# Substitutions in a nanobody against a RelE/ParE family toxin

The starting design was a 124-residue nanobody (VHH) with no reliably modelled position on its target, a type II toxin-antitoxin system RelE/ParE family toxin from a Deltaproteobacteria bacterium. All structures and binding effects described here were computed, not measured.

Target sequence: MKDFRVEAVAQTEFEEAAVWYENQRLGLGLEFIAEVDRVLIRIAHTDRFSTAPIATIHGGVIRREFVDRFPYHVIFVETETLRRVIMIRRGSSAPARWRSRI

Starting nanobody: DVQLVESGGGLVQPGGSLRLSCAYSGSISSRTLMDWYRQAPGKERELVAGIIRDSSNGADSTNYADSVKGRFTISRDSAKNTVYLQMNSLKPEDTAVYYCNAKNILKSPNGDYWGQGTQVTVSS

Predicted starting complex, target first:
Amino acid sequence: MKDFRVEAVAQTEFEEAAVWYENQRLGLGLEFIAEVDRVLIRIAHTDRFSTAPIATIHGGVIRREFVDRFPYHVIFVETETLRRVIMIRRGSSAPARWRSRI
Amino acid sequence: DVQLVESGGGLVQPGGSLRLSCAYSGSISSRTLMDWYRQAPGKERELVAGIIRDSSNGADSTNYADSVKGRFTISRDSAKNTVYLQMNSLKPEDTAVYYCNAKNILKSPNGDYWGQGTQVTVSS
């Protein structure tokens, strides 16, 4: 089992998105939180990912998971011992913004 | 740790009004989702109204379930650490235990807090 954590910047992105969705419709932010939590649980507990990583880095890889129903994805660093979520953003945002967070 | 205490419930005739209060203590971020839920006997808890700070303009944004829209108003007095639910034109189907909920997203998954509830009974 790898260690798992969510970086503070990604937690802030998650909060801001949830707030934005709740402003659009009562309970929509709660639905978004539930879908992101499902992704975070999958990242924490999956033994091996079957998809190709989106990049290779020193000591690990960069992986991406999608949030069901919402145009968001979760970017994380995976090493032998750790999975570290570094970004939770809309899929159409500048695609390489995670590079400053490695 | 956050504590929520509801008050203001009671017995009222149809067409009457009540104002519920949710006093909160502890560290709550400005981006906490504050909601009112209700649960009638034998039914699942349902979302009634919500309030959140809109960071783009610093004002509160409010939303309501269709069943209460136009009759209920949620508001916040941040100086008193209190969220209110003004309930007008009450109907027998509004009879339920009303719960205040705070979801602090920065402390996910442990950022979900509930009060003990306050009973509202609408009966002729």

Residues are numbered sequentially along each chain, not by an antibody scheme. Each mutant was made from the template, meaning the best design up to that point, and compared with it.

## Asp54→Gly/Ile105→Pro

Combining Asp54→Gly in the nanobody's CDR2 loop with Ile105→Pro in CDR3 weakened predicted binding. Neither template nor mutant could be placed reliably on the target, so contacts offered no explanation.

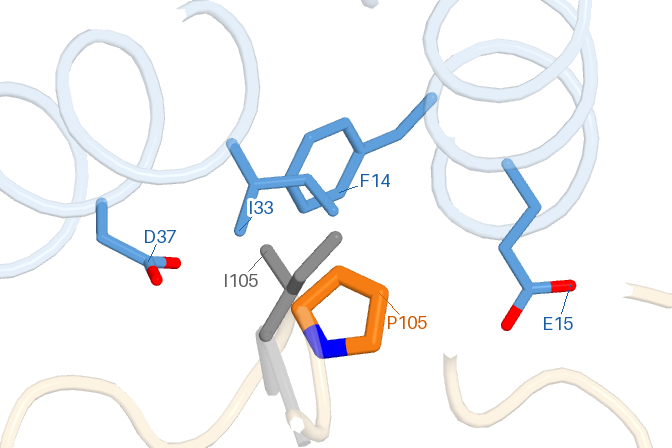
Ile105→Pro near target Phe14, Glu15 and Ile33, with the template laid onto the mutant's pose, the old side chain gray, the new one orange and target residues blue. Throughout, dashed lines are the polar contacts of just the one model drawn; the description keeps to bonds found in a majority of the models.

## Ile52→Tyr

Predicted binding was weaker with Ile52→Tyr in CDR2. The substitution exchanged a branched aliphatic side chain for a larger aromatic one, but the nanobody's placement remained too uncertain to interpret.

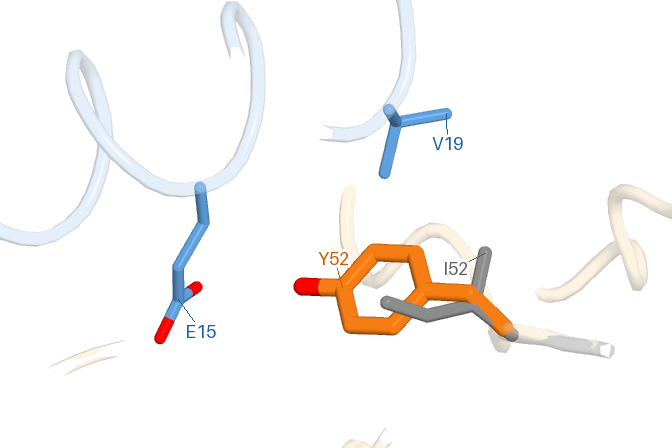
Ile52→Tyr near target Glu15 and Val19, with the template laid onto the mutant's pose.

## Asp35→Asn

Asp35→Asn in CDR1 made predicted binding much stronger, and this mutant became the template. The nanobody now adopted a defined pose, in which Asn35 grazed target Leu30. So light a contact hardly explained the gain. Because Asn is about the size of Asp but neutral, it may have avoided the cost of burying a charge beside a hydrophobic residue.

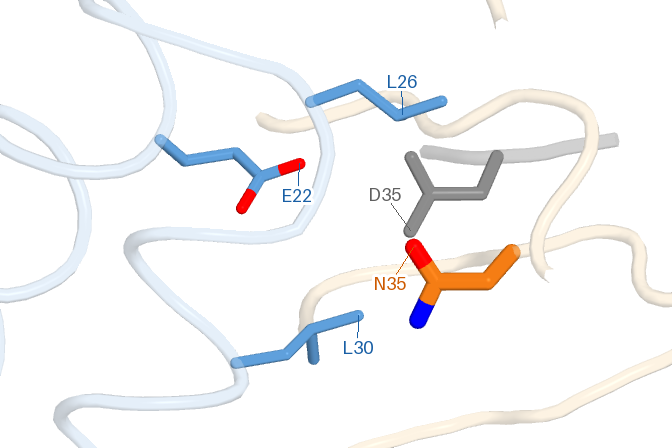
Asp35→Asn with target Glu22, Leu26 and Leu30.

## Pro109→Arg

In CDR3, Pro109→Arg gave weaker predicted binding. Proline had rested against target Asp37 and Ile41, whereas arginine kept only Ile41 and formed no salt bridge. Elsewhere, nanobody Leu47 lost target Leu30, nanobody Lys103 lost target Ile33, and the backbone hydrogen bond from nanobody Ile105 to target Gln11 disappeared. Proline's rigid ring may have helped to position the whole loop.

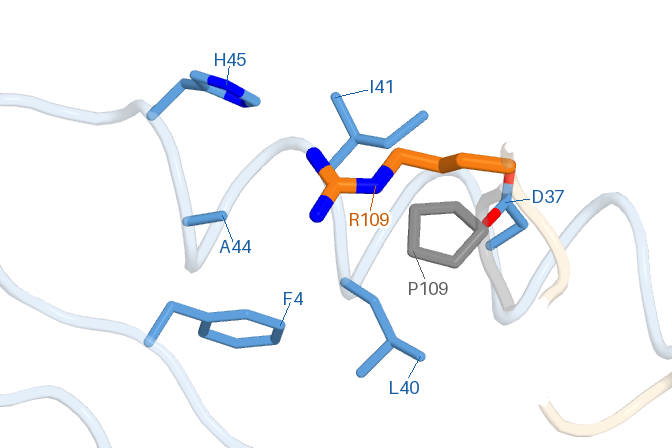
Pro109→Arg with target Asp37, Leu40 and Ile41.

## Asn35→Thr

Asn35→Thr left predicted binding about the same, and the template kept Asn. Threonine brushed target Leu30 as asparagine had, although nanobody Ile105 lost its hydrogen bond to target Gln11. The position seemed to accept either small, neutral side chain.

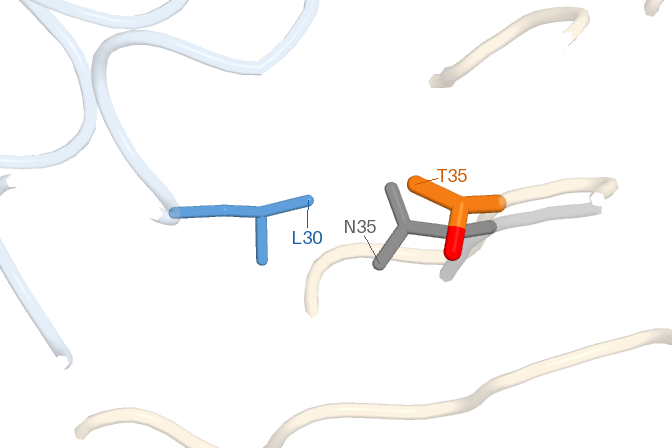
Asn35→Thr beside target Leu30.

## Leu33→Lys

With Leu33→Lys in CDR1, predicted binding became much weaker. Leucine had packed against target Glu22 and Leu30, and the mutant had no dependable pose. A nearby glutamate can make lysine look attractive, but this site probably needed leucine's nonpolar surface more than an opposite charge.

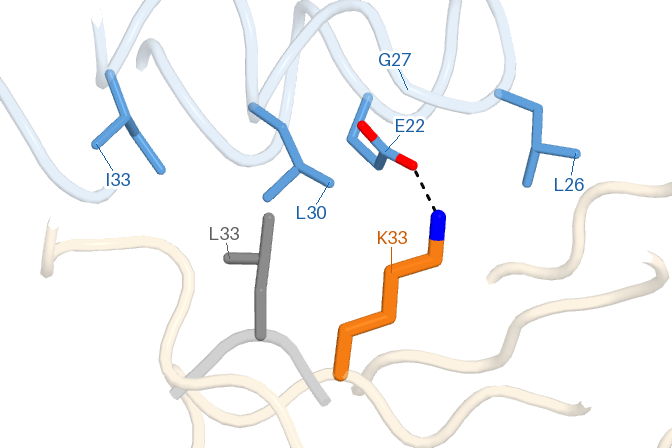
Leu33→Lys among target Glu22, Leu26, Leu30 and Ile33.

## Arg31→Trp/Leu106→Phe

The mutant carrying Arg31→Trp in CDR1 and Leu106→Phe in CDR3 was predicted to bind more weakly. Arg31 had formed a salt bridge with target Glu15, while tryptophan found no lasting partner. Leu106 had lain against target Gln11 and Glu15, and phenylalanine traded Glu15 for Phe14. Nanobody Ile105 also lost its hydrogen bond to target Gln11. Withdrawal from Glu15 was a plausible cause, though the two substitutions' effects could not be separated.

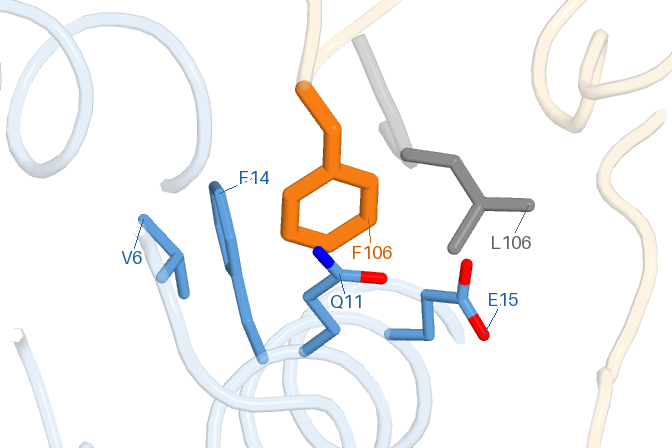
Leu106→Phe with target Gln11, Phe14 and Glu15.

## Asn57→Tyr

Predicted binding was essentially unchanged by Asn57→Tyr in CDR2, which was not retained. Neither residue made consistent contact with the target, so the added ring apparently had nothing to pack against.

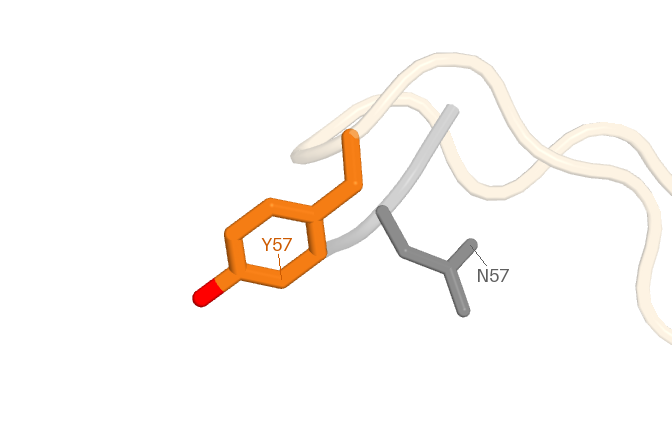
Asn57→Tyr, with no target residue close enough to be drawn.

## Ser108→Arg/Pro109→Lys

Together, Ser108→Arg and Pro109→Lys in CDR3 greatly weakened predicted binding. Serine had contacted target Phe14 and hydrogen-bonded to Asp37, while proline had covered target Asp37 and Ile41. The mutant could no longer be placed with confidence. Two long, positive side chains probably fitted poorly where compact ones had sat, despite the acidic neighbour.

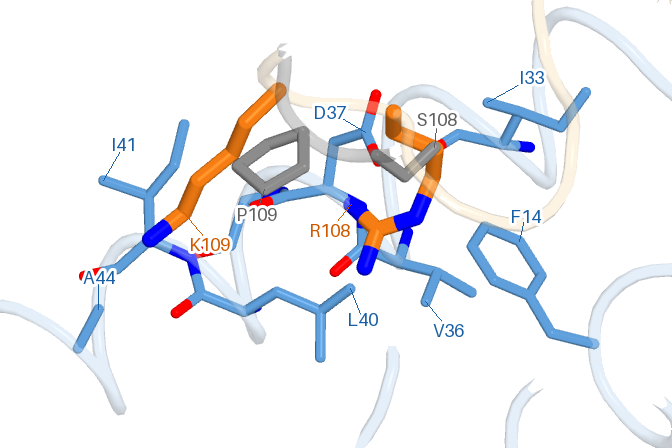
Ser108→Arg/Pro109→Lys laid onto the template's pose, near target Phe14, Asp37 and Ile41.

## Asp54→Ser

Asp54→Ser made no appreciable difference to predicted binding, so the template stood. Aspartate's marginal contact with target Asn23 vanished, and nanobody Leu106 gained a backbone hydrogen bond to target Gln11. An extra modelled hydrogen bond thus did not guarantee an improvement.

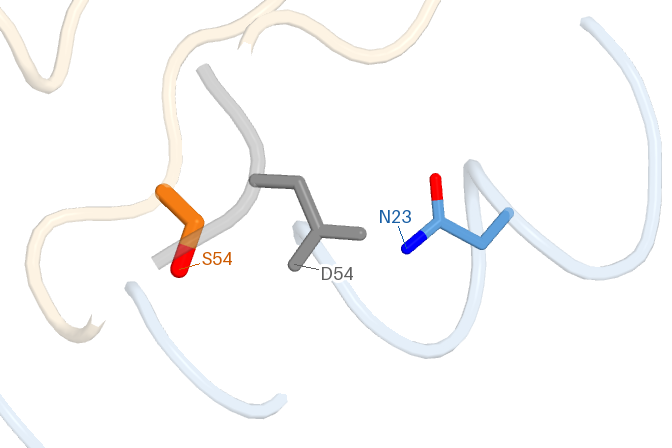
Asp54→Ser near target Asn23.

## Asn35→Arg

Weaker predicted binding followed Asn35→Arg. Arginine packed more fully against target Leu30 than asparagine had, but nanobody Leu33 lost target Glu22 and Leu30, and nanobody Lys103 also lost Leu30. The long side chain appeared to displace its neighbours. Taken with Asp and Thr, this suggested that position 35 was best kept small and uncharged.

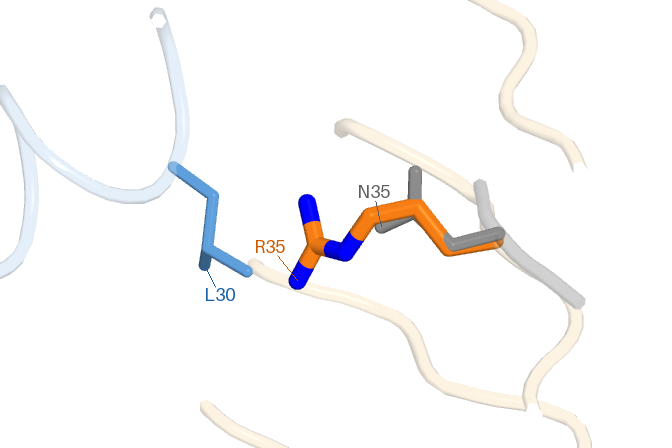
Asn35→Arg beside target Leu30.

## Leu106→Arg

Leu106→Arg strengthened predicted binding and joined Asn35 in the template. Leucine had packed against target Gln11 and Glu15. Arginine gave up the Gln11 packing but stayed against Glu15 and added a salt bridge to it. The likely benefit was a better charge match for this acidic part of the target helix.

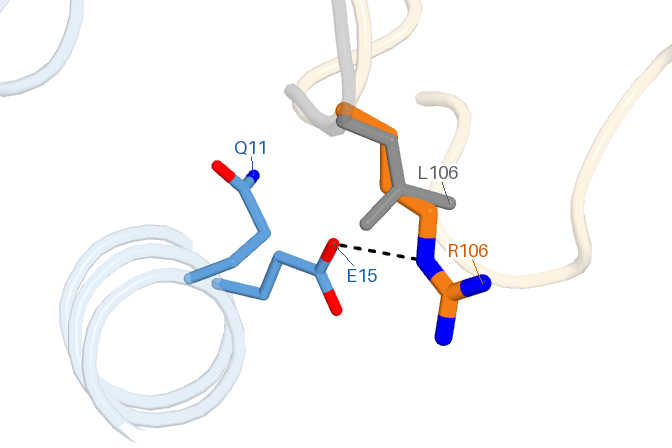
Leu106→Arg with target Gln11 and Glu15.

## Leu33→Glu

Predicted binding was far weaker after Leu33→Glu. In this template, leucine had contacted target Glu22, Leu30 and Ile33, and its replacement left the pose uncertain. Repulsion from Glu22 may have contributed, but since lysine had also fared badly, loss of hydrophobic packing was the simpler explanation.

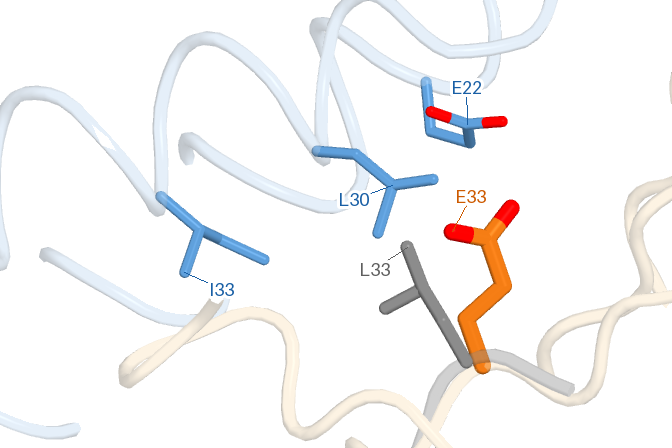
Leu33→Glu laid onto the template's pose, near target Glu22, Leu30 and Ile33.

## Asp54→Asn

The Asp54→Asn mutant roughly matched the template in predicted binding and was not carried forward. Like serine, asparagine lost the faint contact with target Asn23. The charge removal that had mattered so much at position 35 did little here, presumably because position 54 lay at the rim of the interface.

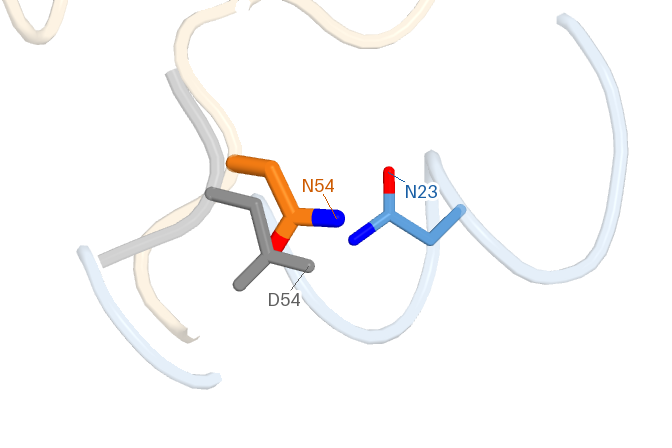
Asp54→Asn near target Asn23.

## Pro109→Gly

Pro109→Gly weakened predicted binding. Proline's packing against target Asp37 and Ile41 shrank to a glancing contact with Asp37, and nanobody Ser108 came away from target Phe14. Glycine has no side chain and loosens the backbone, so both proline's surface and its stiffness may have been missed.

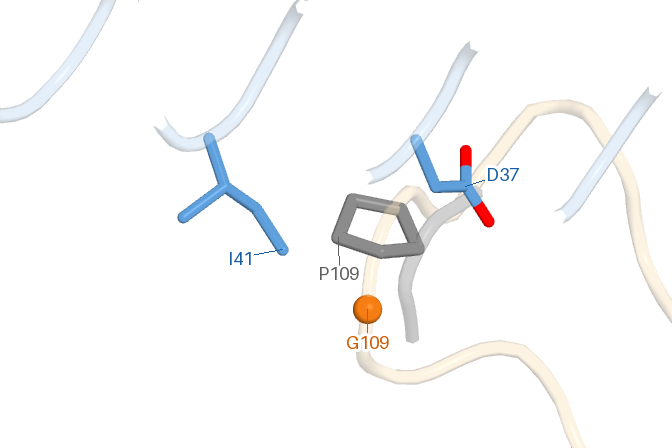
Pro109→Gly with target Asp37 and Ile41.

## Ser108→Pro

For Ser108→Pro, the prediction was weaker binding. Proline contacted target Phe4 and Leu40 instead of Phe14, and it lacked serine's hydrogen bond to target Asp37. Nanobody Pro109 lost Asp37 as well. Proline has neither a hydroxyl nor a backbone NH to donate, which probably made it a poor partner for that carboxylate.

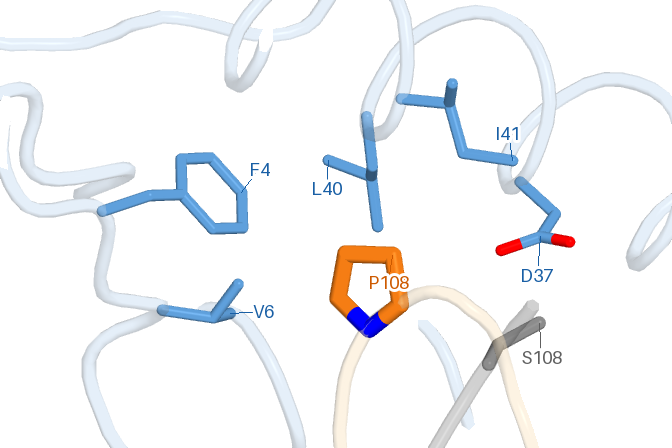
Ser108→Pro near target Phe4, Asp37 and Leu40, with the template laid onto the mutant's pose.

## Ile52→Tyr/Lys103→Ala

Pairing Ile52→Tyr in CDR2 with Lys103→Ala in CDR3 produced stronger predicted binding, and both entered the template. Isoleucine had reached only target Val19, whereas tyrosine spanned Val19, Glu22 and Asn23 and hydrogen-bonded to Asn23. Lysine had packed against target Leu30 and Ile33 and formed a salt bridge with Asp37; alanine merely skimmed the first two. Nanobody Ser61 lost its hydrogen bond to target Asn23, and nanobody Arg106 lost its packing against target Glu15 but kept the salt bridge.

Tyrosine's wider reach may have outweighed these losses, or removing lysine may have spared a hydrophobic patch a nearby charge. Ile52→Tyr alone had weakened predicted binding, but in the starting design with its uncertain pose, so neither substitution could be given the credit.

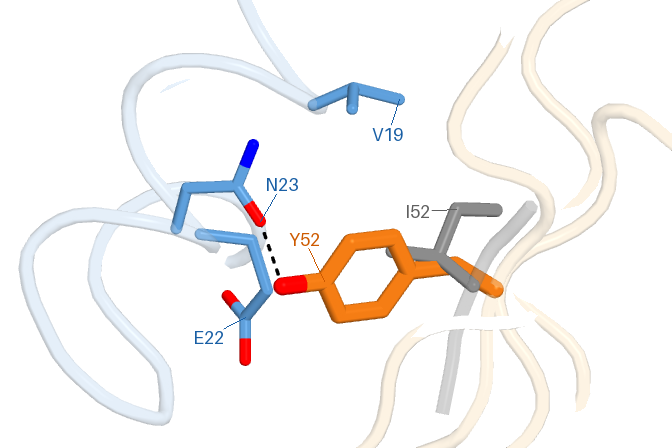
Ile52→Tyr with target Val19, Glu22 and Asn23.

## Arg106→Phe/Pro109→Gly

Predicted binding was much weaker with Arg106→Phe/Pro109→Gly. Phenylalanine exchanged the salt bridge to target Glu15 for packing against Val6, Gln11, Phe14 and Leu40. Glycine only grazed target Ile41, where proline had covered Asp37, Leu40 and Ile41. Nanobody Lys107 gained contact with target Asp37, but Ile105 and Ser108 in the same loop lost their hydrogen bonds, and Ser108 left target Phe14. The loop seemed to have rearranged, with new hydrophobic contacts failing to repay what was lost.

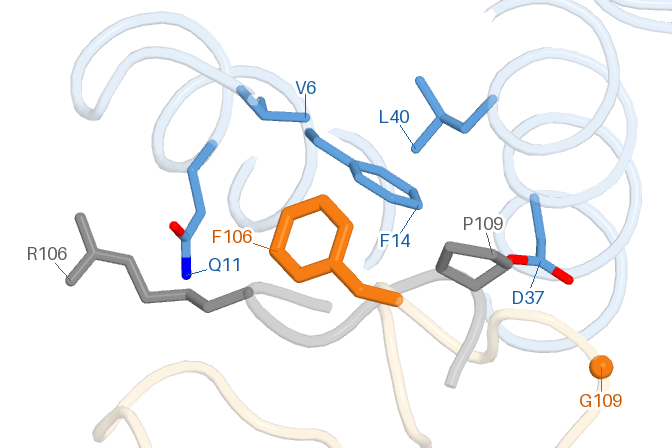
Arg106→Phe/Pro109→Gly near target Gln11, Phe14, Asp37 and Leu40, with the template laid onto the mutant's pose.

## Asp35→Asn/Ile52→Tyr/Lys103→Ala/Leu106→Arg

The best design overall carried Asp35→Asn/Ile52→Tyr/Lys103→Ala/Leu106→Arg. Its predicted binding was much stronger than that of the starting design, and its interface was modelled with moderate confidence.

Final nanobody: DVQLVESGGGLVQPGGSLRLSCAYSGSISSRTLMNWYRQAPGKERELVAGIYRDSSNGADSTNYADSVKGRFTISRDSAKNTVYLQMNSLKPEDTAVYYCNAANIRKSPNGDYWGQGTQVTVSS

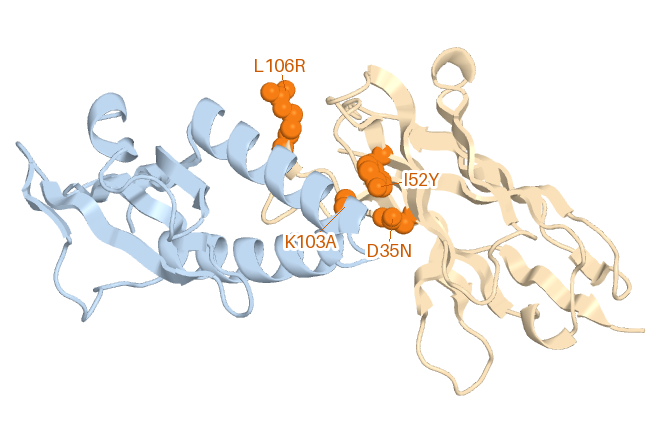
The whole final complex, with the target pale blue, the nanobody pale orange and the side chains that differ from the start as orange spheres.

## What the predictions favored

The modelled site was largely helical, with hydrophobic target residues such as Phe14, Leu30 and Ile33 alongside acidic Glu15, Glu22 and Asp37. Around target Leu30, the predictions favored a hydrophobic leucine at nanobody position 33 and a small, neutral Asn or Thr at 35. Facing target Glu15, they favored positive charge, supplied by Arg106 and Arg31, although the latter was never changed alone.

In CDR3, they favored a small hydrogen-bonding serine at 108 and a rigid proline at 109, which together covered target Phe14, Asp37, Leu40 and Ile41. Nanobody Tyr52, reaching target Asn23, was favored in combination with Ala103. Nanobody Ile105 contacted target Gln11, Phe14, Glu15 and Ile33, and framework Leu47 and Asn63 lay against target Leu26, but no mutant isolated their contributions.

Substitutions at nanobody positions 54 and 57 offered little. The predictions argued against charge at 33 or 35, against replacing Ser108 or Pro109, and, from paired substitutions only, against trading the salt bridges to target Glu15 for aromatic bulk.